# Fitting a minibinder to a nucleotidyl transferase domain

The surface this binder covers is made of a helix bearing both greasy and charged side chains, a neighbouring strand, and the loops and short helical stretches around them. It belongs to a polymerase nucleotidyl transferase domain-containing protein from Candidatus Shapirobacteria. The binder is a helical miniprotein of 68 residues.

Target sequence: MRKTVDVIRKDAFRLTVIPGCLRVIGYGSYFRIPDRFDEDRSDIDLCVEVERDVLEAMPVLRKLENAGLKMGQGSGEYHVWILNEDSLRPSRITGQMHEHSKAIVRDGVILWSRR

Starting binder: MSREERYYRALLRFLRRERPRNPRVAALYRAARALKRAGVPTREVVTYVFNQLQGRGFSASAIMDAIE

Modelled complex:
């Protein structure tokens, strides 16, 4: 049984402890085409937009994982993409970094916002 | 040495160690070095590699253990 939006929203709220968290955004196939999402083949993509220091987010993600937030270990788990708020603007960026930013801008669903 | 430079060097060592077993890691290793040579700020390269490793089967704990 796949995760519901309510479960994902609760898990997204846990990510808000990341210093400077501005928004948590769901994107990718779960949010763009939920009827076609296959939890056996795909991760659930979440973006955490932070206001300044993305490097401080890394150890917090470790702590959240140790506390039971399932990330990066297999299909149906979260792939948590950390971005500075400026990273969603046009810039001199590699194609892969640019592709995630495009998907977030195009299809993103705000799960939590600081305001 | 800055935190971002320490993380970058540790991430490169990790990628170099893992690349013989994982073509997707080998590609990421080459991409990280190319970005650094192109003048992308070290902080951005580190963040990019961290984000990409999660999509390639590495937990946040495994990555942080490798670089701290």
């Amino acid at each position: 049984m796949r995760k519901t939006v309510d479960v994902i929203r609760k898990d997204a709220f846990r990510l808000t402890v990341i210093p400077g968290c501005l928004r948590v955004i769901g994107y990718g196939s779960y949010f763009r085409i939920p009827d076609r999402f296959d939890e056996d083949r795909s991760d659930i993509d979440l973006c955490v937009e932070v206001e300044r220091d993305v490097l401080e987010a890394m150890p917090v993600l470790r702590k959240l994982e140790n506390a039971g937030l399932k990330m990066g270990q297999g299909s149906g788990e979260y792939h948590v993409w950390i971005l500075n708020e400026d990273s969603l603007r046009p810039s001199r960026i590699t194609g892969q970094m640019h592709e995630h930013s495009k998907a977030i801008v195009r299809d993103g669903v705000i799960l939590w916002s600081r305001r | 040495m800055s935190r971002e430079e320490r993380y970058y060097r540790a991430l490169l060592r990790f990628l170099r160690r893992e690349r013989p077993r994982n073509p997707r890691v080998a590609a990421l290793y080459r991409a990280a070095r190319a970005l650094k040579r192109a003048g992308v700020p070290t902080r951005e390269v580190v963040t990019y590699v961290f984000n990409q490793l999660q999509g390639r089967g590495f937990s946040a704990s495994a990555i942080m253990d490798a670089i701290e």

Every structure and binding effect here is computed, not measured. Each step alters the parent, meaning the best design so far, and its changes carry forward only if it beats that parent. Residues belong to the binder unless marked as the target's.

## The target helix and the strand beside it

How would M64F/D65S change the interaction with the target? It is predicted to weaken it. On binder helix 4, M64 lies against target M58, P59 and R62, while D65 forms a salt bridge with that arginine. Phenylalanine keeps the packing, but serine offers only a hydrogen bond, and the binder shifts. Either the rigid ring or the missing charge could be responsible.

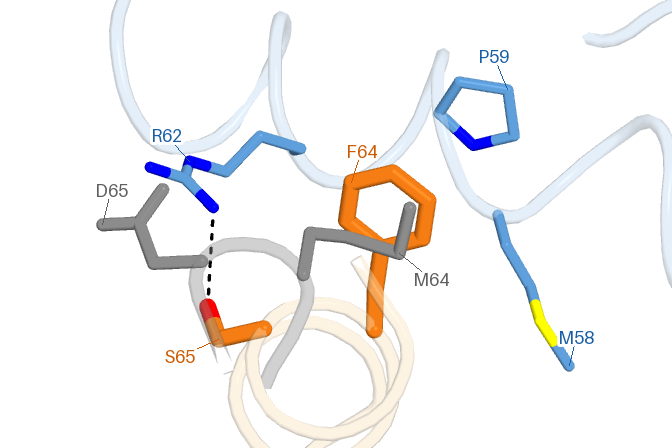
M64F/D65S beside target M58, P59 and R62, with old side chains gray, new ones orange and target residues blue. These views use one predicted model apiece and draw its polar contacts as dashes; some don't hold up in repeat predictions, and the text doesn't count them.

Does A60R/M64Y bind more tightly than the parent? No, less tightly, by prediction. R60 gains a salt bridge to target E65, and Y64 still reaches target M58 and R62. However, the binder moves, and Y7 and V46 come off target M58. Helix 4 may sit too close to accommodate this much bulk.

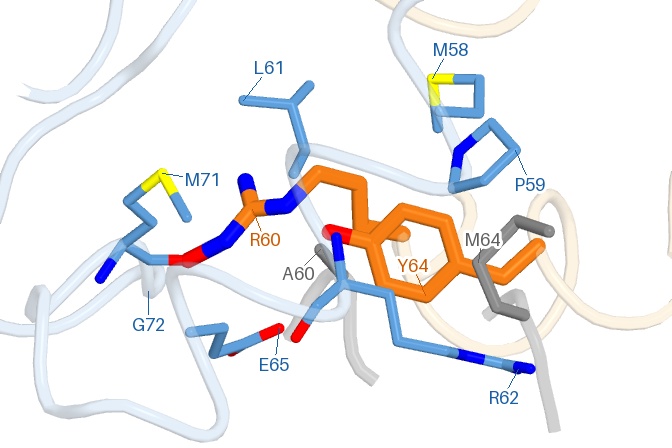
A60R/M64Y among target M58, L61, R62, E65 and M71.

Is F50Y/Q54L better, worse or a tie? Worse, as computed. In the parent's helix 3, F50 rests on target M58, L61 and I82, and Q54 hydrogen-bonds to the backbone of target V80. The variant cannot be placed reliably, so a penalty for burying tyrosine's hydroxyl is only a guess.

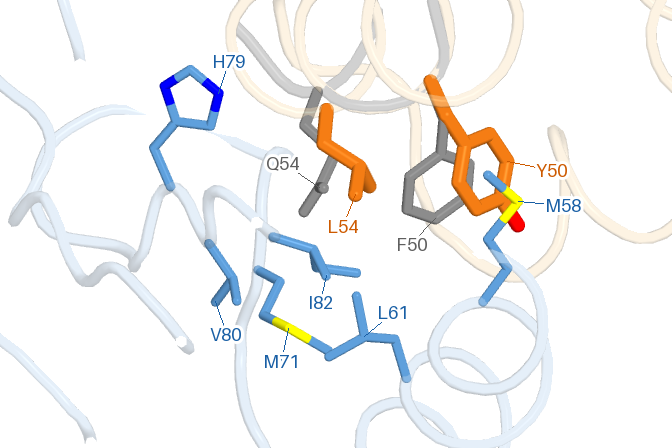
F50Y/Q54L laid onto the parent's pose, near target M58, L61, V80 and I82.

Is R43H/Q54G/D65N likely to make the binder stickier? No, it is predicted to be far less sticky, with no dependable bound structure. The replaced residues touched target L55, V80 and R62, respectively, so much of the interface is disturbed at once. Glycine may also loosen helix 3.

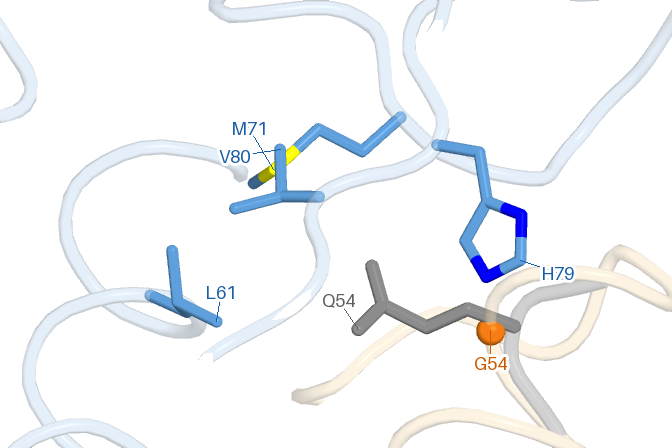
Q54G laid onto the parent's pose, near target L61, H79 and V80.

What would Q54L/S59T do to the interaction? It is predicted to strengthen it, and this becomes the parent. Leucine gives up the hydrogen bond to target V80 and only grazes target L61, H79 and V80. In the following loop, T59 keeps serine's contact with target Q73 and adds target E65. A nonpolar residue may suit the largely greasy surroundings of position 54, though the credit cannot be divided.

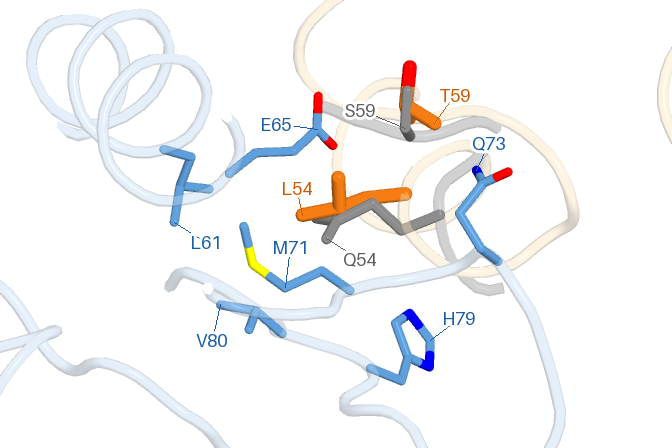
Q54L/S59T with target L61, E65, Q73, H79 and V80.

Does R56Q/D65E hold the target more tightly? No, the modelled grip is looser. R56 had no steady partner, and glutamine merely brushes target Q73. Glutamate at 65 preserves the charge yet loses the salt bridge to target R62, suggesting that side-chain length matters too.

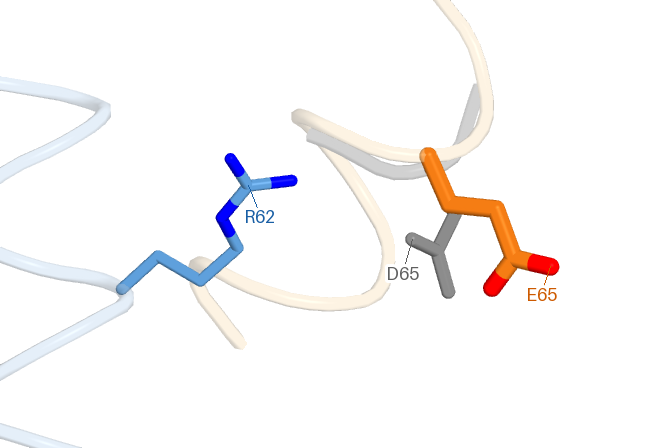
D65E next to target R62.

Does Q52E/S61R/M64L come out better, worse or level? Worse, in the prediction. Position 52 moves from target W81 to target Q96, the side-chain hydrogen bond at 61 switches from target E65 to target N66, and L64 keeps methionine's partners. The binder shifts and E44 loses a salt bridge to target R92, but no single change can be blamed.

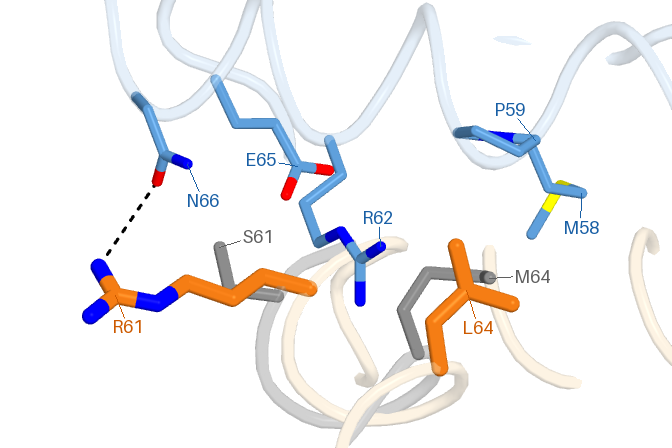
S61R/M64L against target M58, P59, R62, E65 and N66.

## Around the target's strand and long loop

Is N51Q/G55A/S61R likely to be stickier? Yes, it is predicted to be, and all three changes carry forward. Q51 keeps asparagine's hydrogen bond to the backbone of target I82 and adds bonds to target W81 and S87. A55 settles against target H100, while R61 forms a salt bridge with target E65. In the shifted pose, L54 also meets target M58. Longer polar reach and closer packing may both help.

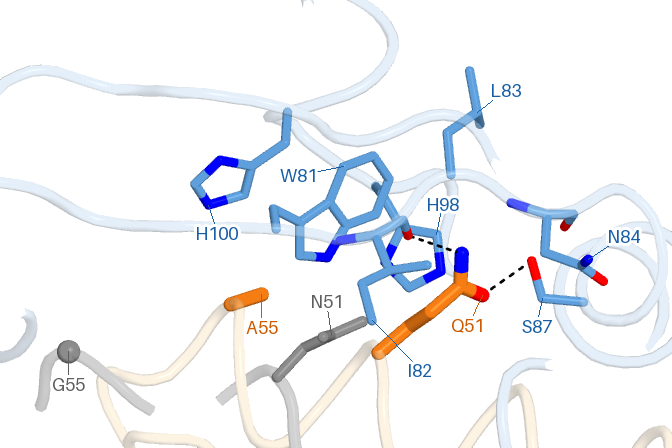
N51Q/G55A with target W81, I82, S87 and H100.

How would Y48I/M64L/E68I affect binding? It is expected to weaken it greatly, and no clear pose emerges. In the parent, Y48 lies on target P90 and T94 and hydrogen-bonds to the latter, M64 covers the target helix, and E68 pairs with target R62. Isoleucine's side chain can supply neither the hydrogen bond nor the charge.

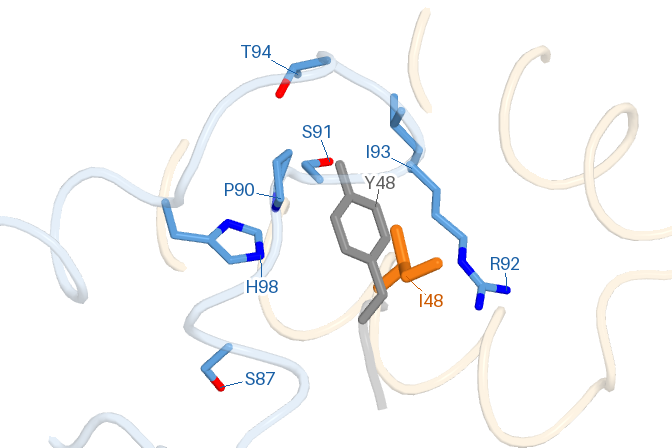
Y48I near target P90, I93 and T94.

Does Y7R/A31L/A55L bind more tightly? No, far less tightly, as modelled. Arginine nearly loses Y7's contact with target L55, and position 31 still has no steady partner. The binder's new leucine at 55 touches target W81 as well as H100, but F50 leaves target V54. Weaker nonpolar packing elsewhere may outweigh the added contact.

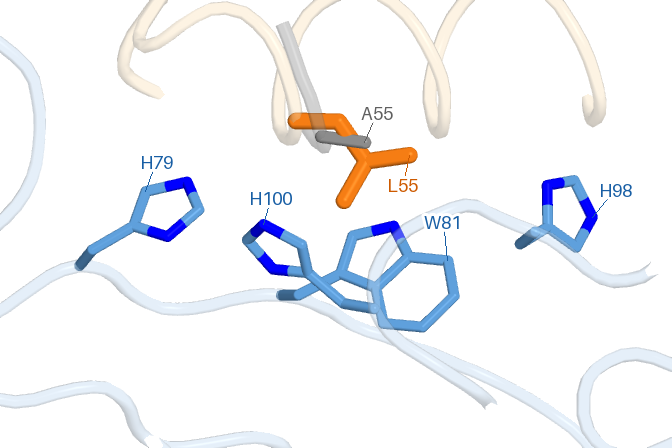
A55L beside target H79, W81, H98 and H100.

Is Y48A/Q52E better, worse or tied? The computed result is far worse, with no trustworthy placement. Alanine removes the ring that lay on target P90 and T94, while glutamate replaces a glutamine bonded to target H98. Losing the ring is a plausible cause, as Y48I also featured in a large drop.

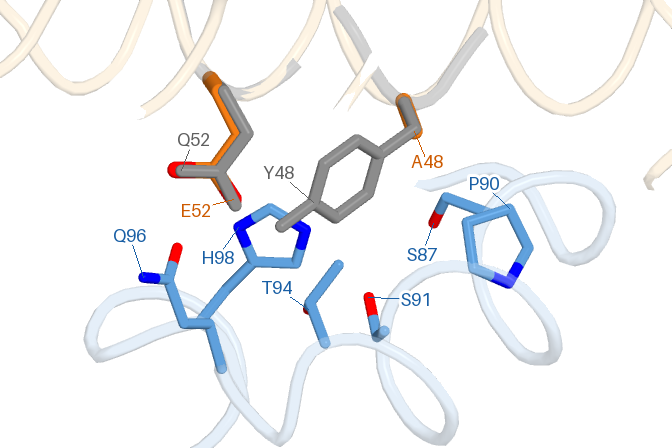
Y48A/Q52E laid onto the parent's pose, near target P90, T94 and H98.

Should L35M/Q52L/L54K make the binder stickier? No, it is predicted to be much less sticky. M35 keeps target I93 but drops target P90, and L52 cannot hydrogen-bond to target H98. K54 reaches the backbone of target V80 but abandons leucine's packing on target M58, W81 and I82, a patch that probably disfavors charge. Q51 also loses its bonds to target W81 and S87.

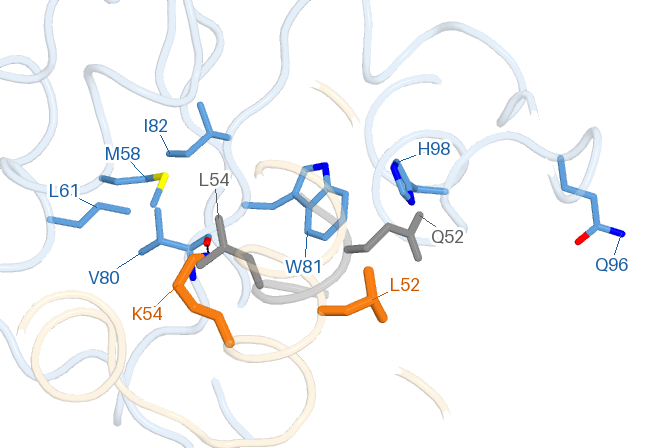
Q52L/L54K with target M58, V80, W81, I82 and H98.

## Across both flanks of the site

What would Q52V/A55Y/A60Q do to the interaction? It would weaken it sharply, by prediction, leaving the pose uncertain. Valine cannot reproduce Q52's bond to target H98. A55 and A60 sit directly against target H100 and L61, respectively, where larger side chains may not fit.

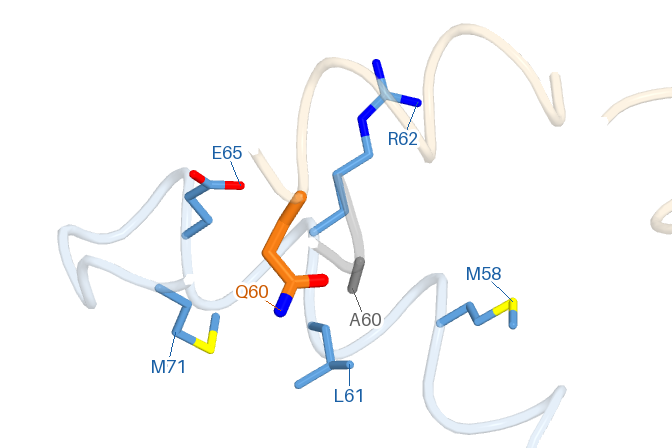
A60Q near target M58, L61, R62 and E65.

Does A31Y/I63T grip more tightly than the parent? No, its predicted grip is far weaker. Y31 skims target I93 and T94, where alanine had no steady contact, and Q51 loses its backbone bond to target W81. T63 still touches target M58, though a smaller, polar residue may cover it poorly. These modest differences do not fully explain the drop.

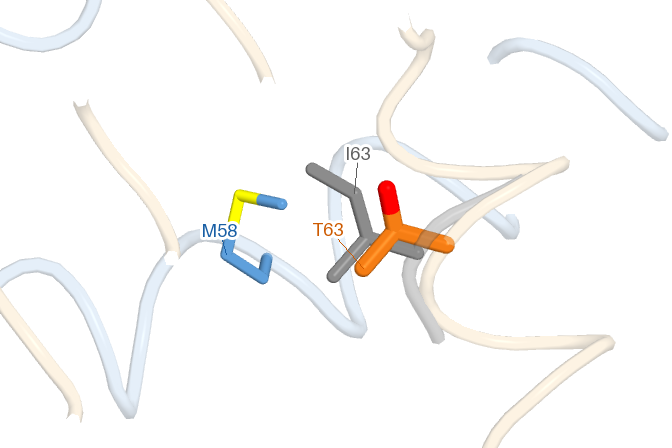
I63T beside target M58.

Is E44R/Q52E better, worse or a tie? Better, as computed, making it the new parent. R44 gives up a salt bridge to target R89 and only brushes target D86 and R92, while E52 retains the hydrogen bond to target H98. The contacts do not explain the gain. Q52E also appeared in two losing variants, a reminder that a combination's result need not apply to each member.

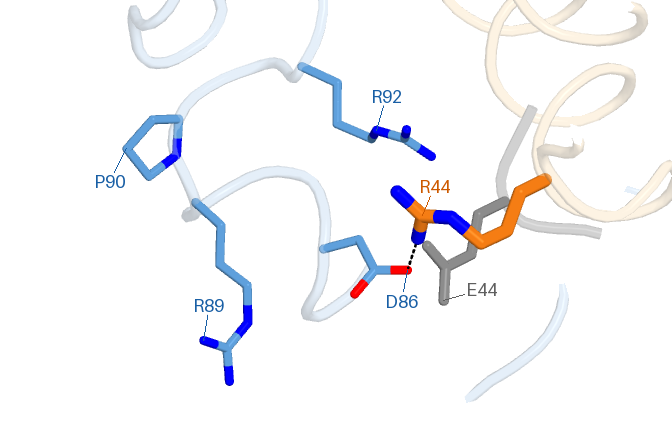
E44R among target D86, R89, P90 and R92.

Is A27R/Y48A/M64L likely to add stickiness? No, it is expected to be far less sticky, and its position on the target is unresolved. A27 had no steady contact, whereas Y48 rested on target I93 and M64 on target M58, P59 and R62. Again a large loss accompanies removal of Y48, though never in isolation.

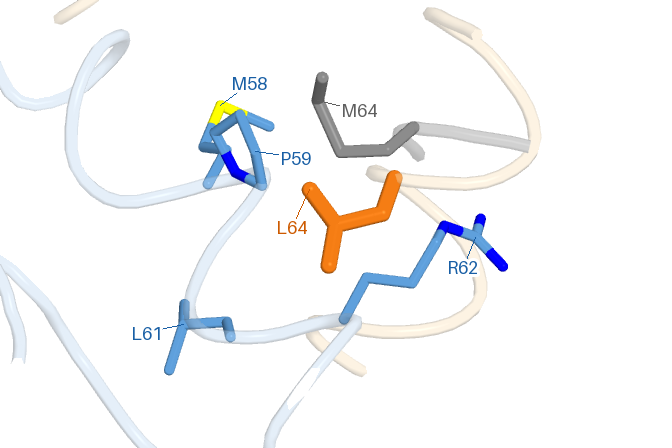
M64L near target M58, P59, L61 and R62.

## The start of the target helix

How would A27R/T47I change the interaction? It is predicted to weaken it severely. Position 27 makes no lasting target contact either way, and isoleucine meets target V54 just as threonine did. The contacts leave this result unexplained.

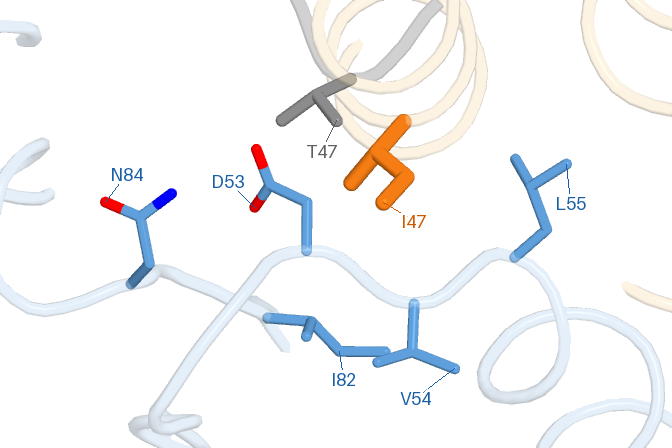
T47I with target D53, V54, L55, I82 and N84.

Does R3A/V46R bind more tightly? No, less tightly in the model. Alanine removes R3's salt bridges to target D53 and E56. R46 picks up target D53 and stays on target L55, but R43, F50 and L54 each lose some packing. The relocated charge apparently does not repay those losses.

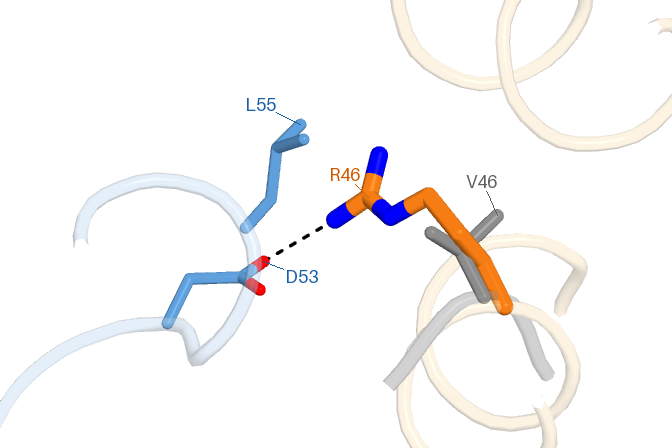
V46R beside target D53 and L55.

Is R43H/V46I better, worse or even? The prediction is worse. Both positions stay against target L55, but histidine turns arginine's salt bridge with target D53 into a hydrogen bond. Losing that charge pairing is a reasonable suspect, although isoleucine's extra bulk could contribute.

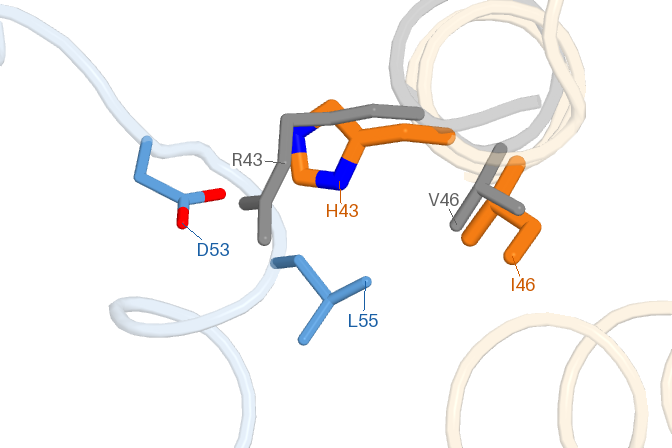
R43H/V46I against target D53 and L55.

## What this surface wants

The best design carries E44R/N51Q/Q52E/Q54L/G55A/S59T/S61R. It is predicted to bind far better than the starting design, with a confidently modelled interface.

Its sequence: MSREERYYRALLRFLRRERPRNPRVAALYRAARALKRAGVPTRRVVTYVFQELLARGFTARAIMDAIE

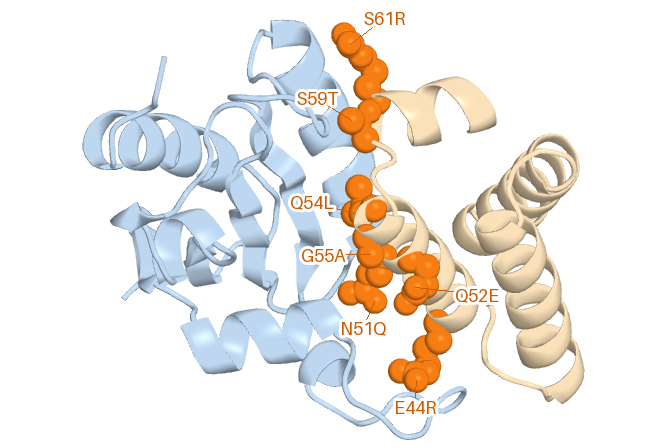
The whole final complex, with the target pale blue, the binder pale orange and side chains that differ from the start as orange spheres.

Because every step combines changes, preferences at single positions are inferences. The predictions favor a nonpolar centre, with F50, L54, I63 and M64 around target M58, and Y7 and V46 on target L55. Along helix 3, they favor threonine at 47, tyrosine at 48 against the target's long loop, glutamine at 51 to reach the strand and target S87, and a hydrogen-bonding residue at 52 for target H98. Alanine suits the close approaches at 55 and 60.

Around that centre, the predictions favor matched charges: R3 and R43 facing target D53, R61 near target E65, and D65 and E68 facing target R62. They disfavor combinations that strip out those salt bridges, remove Y48, crowd positions 55 or 60, replace M64 with a ring or leucine, or add polarity at 50, 54 or 63.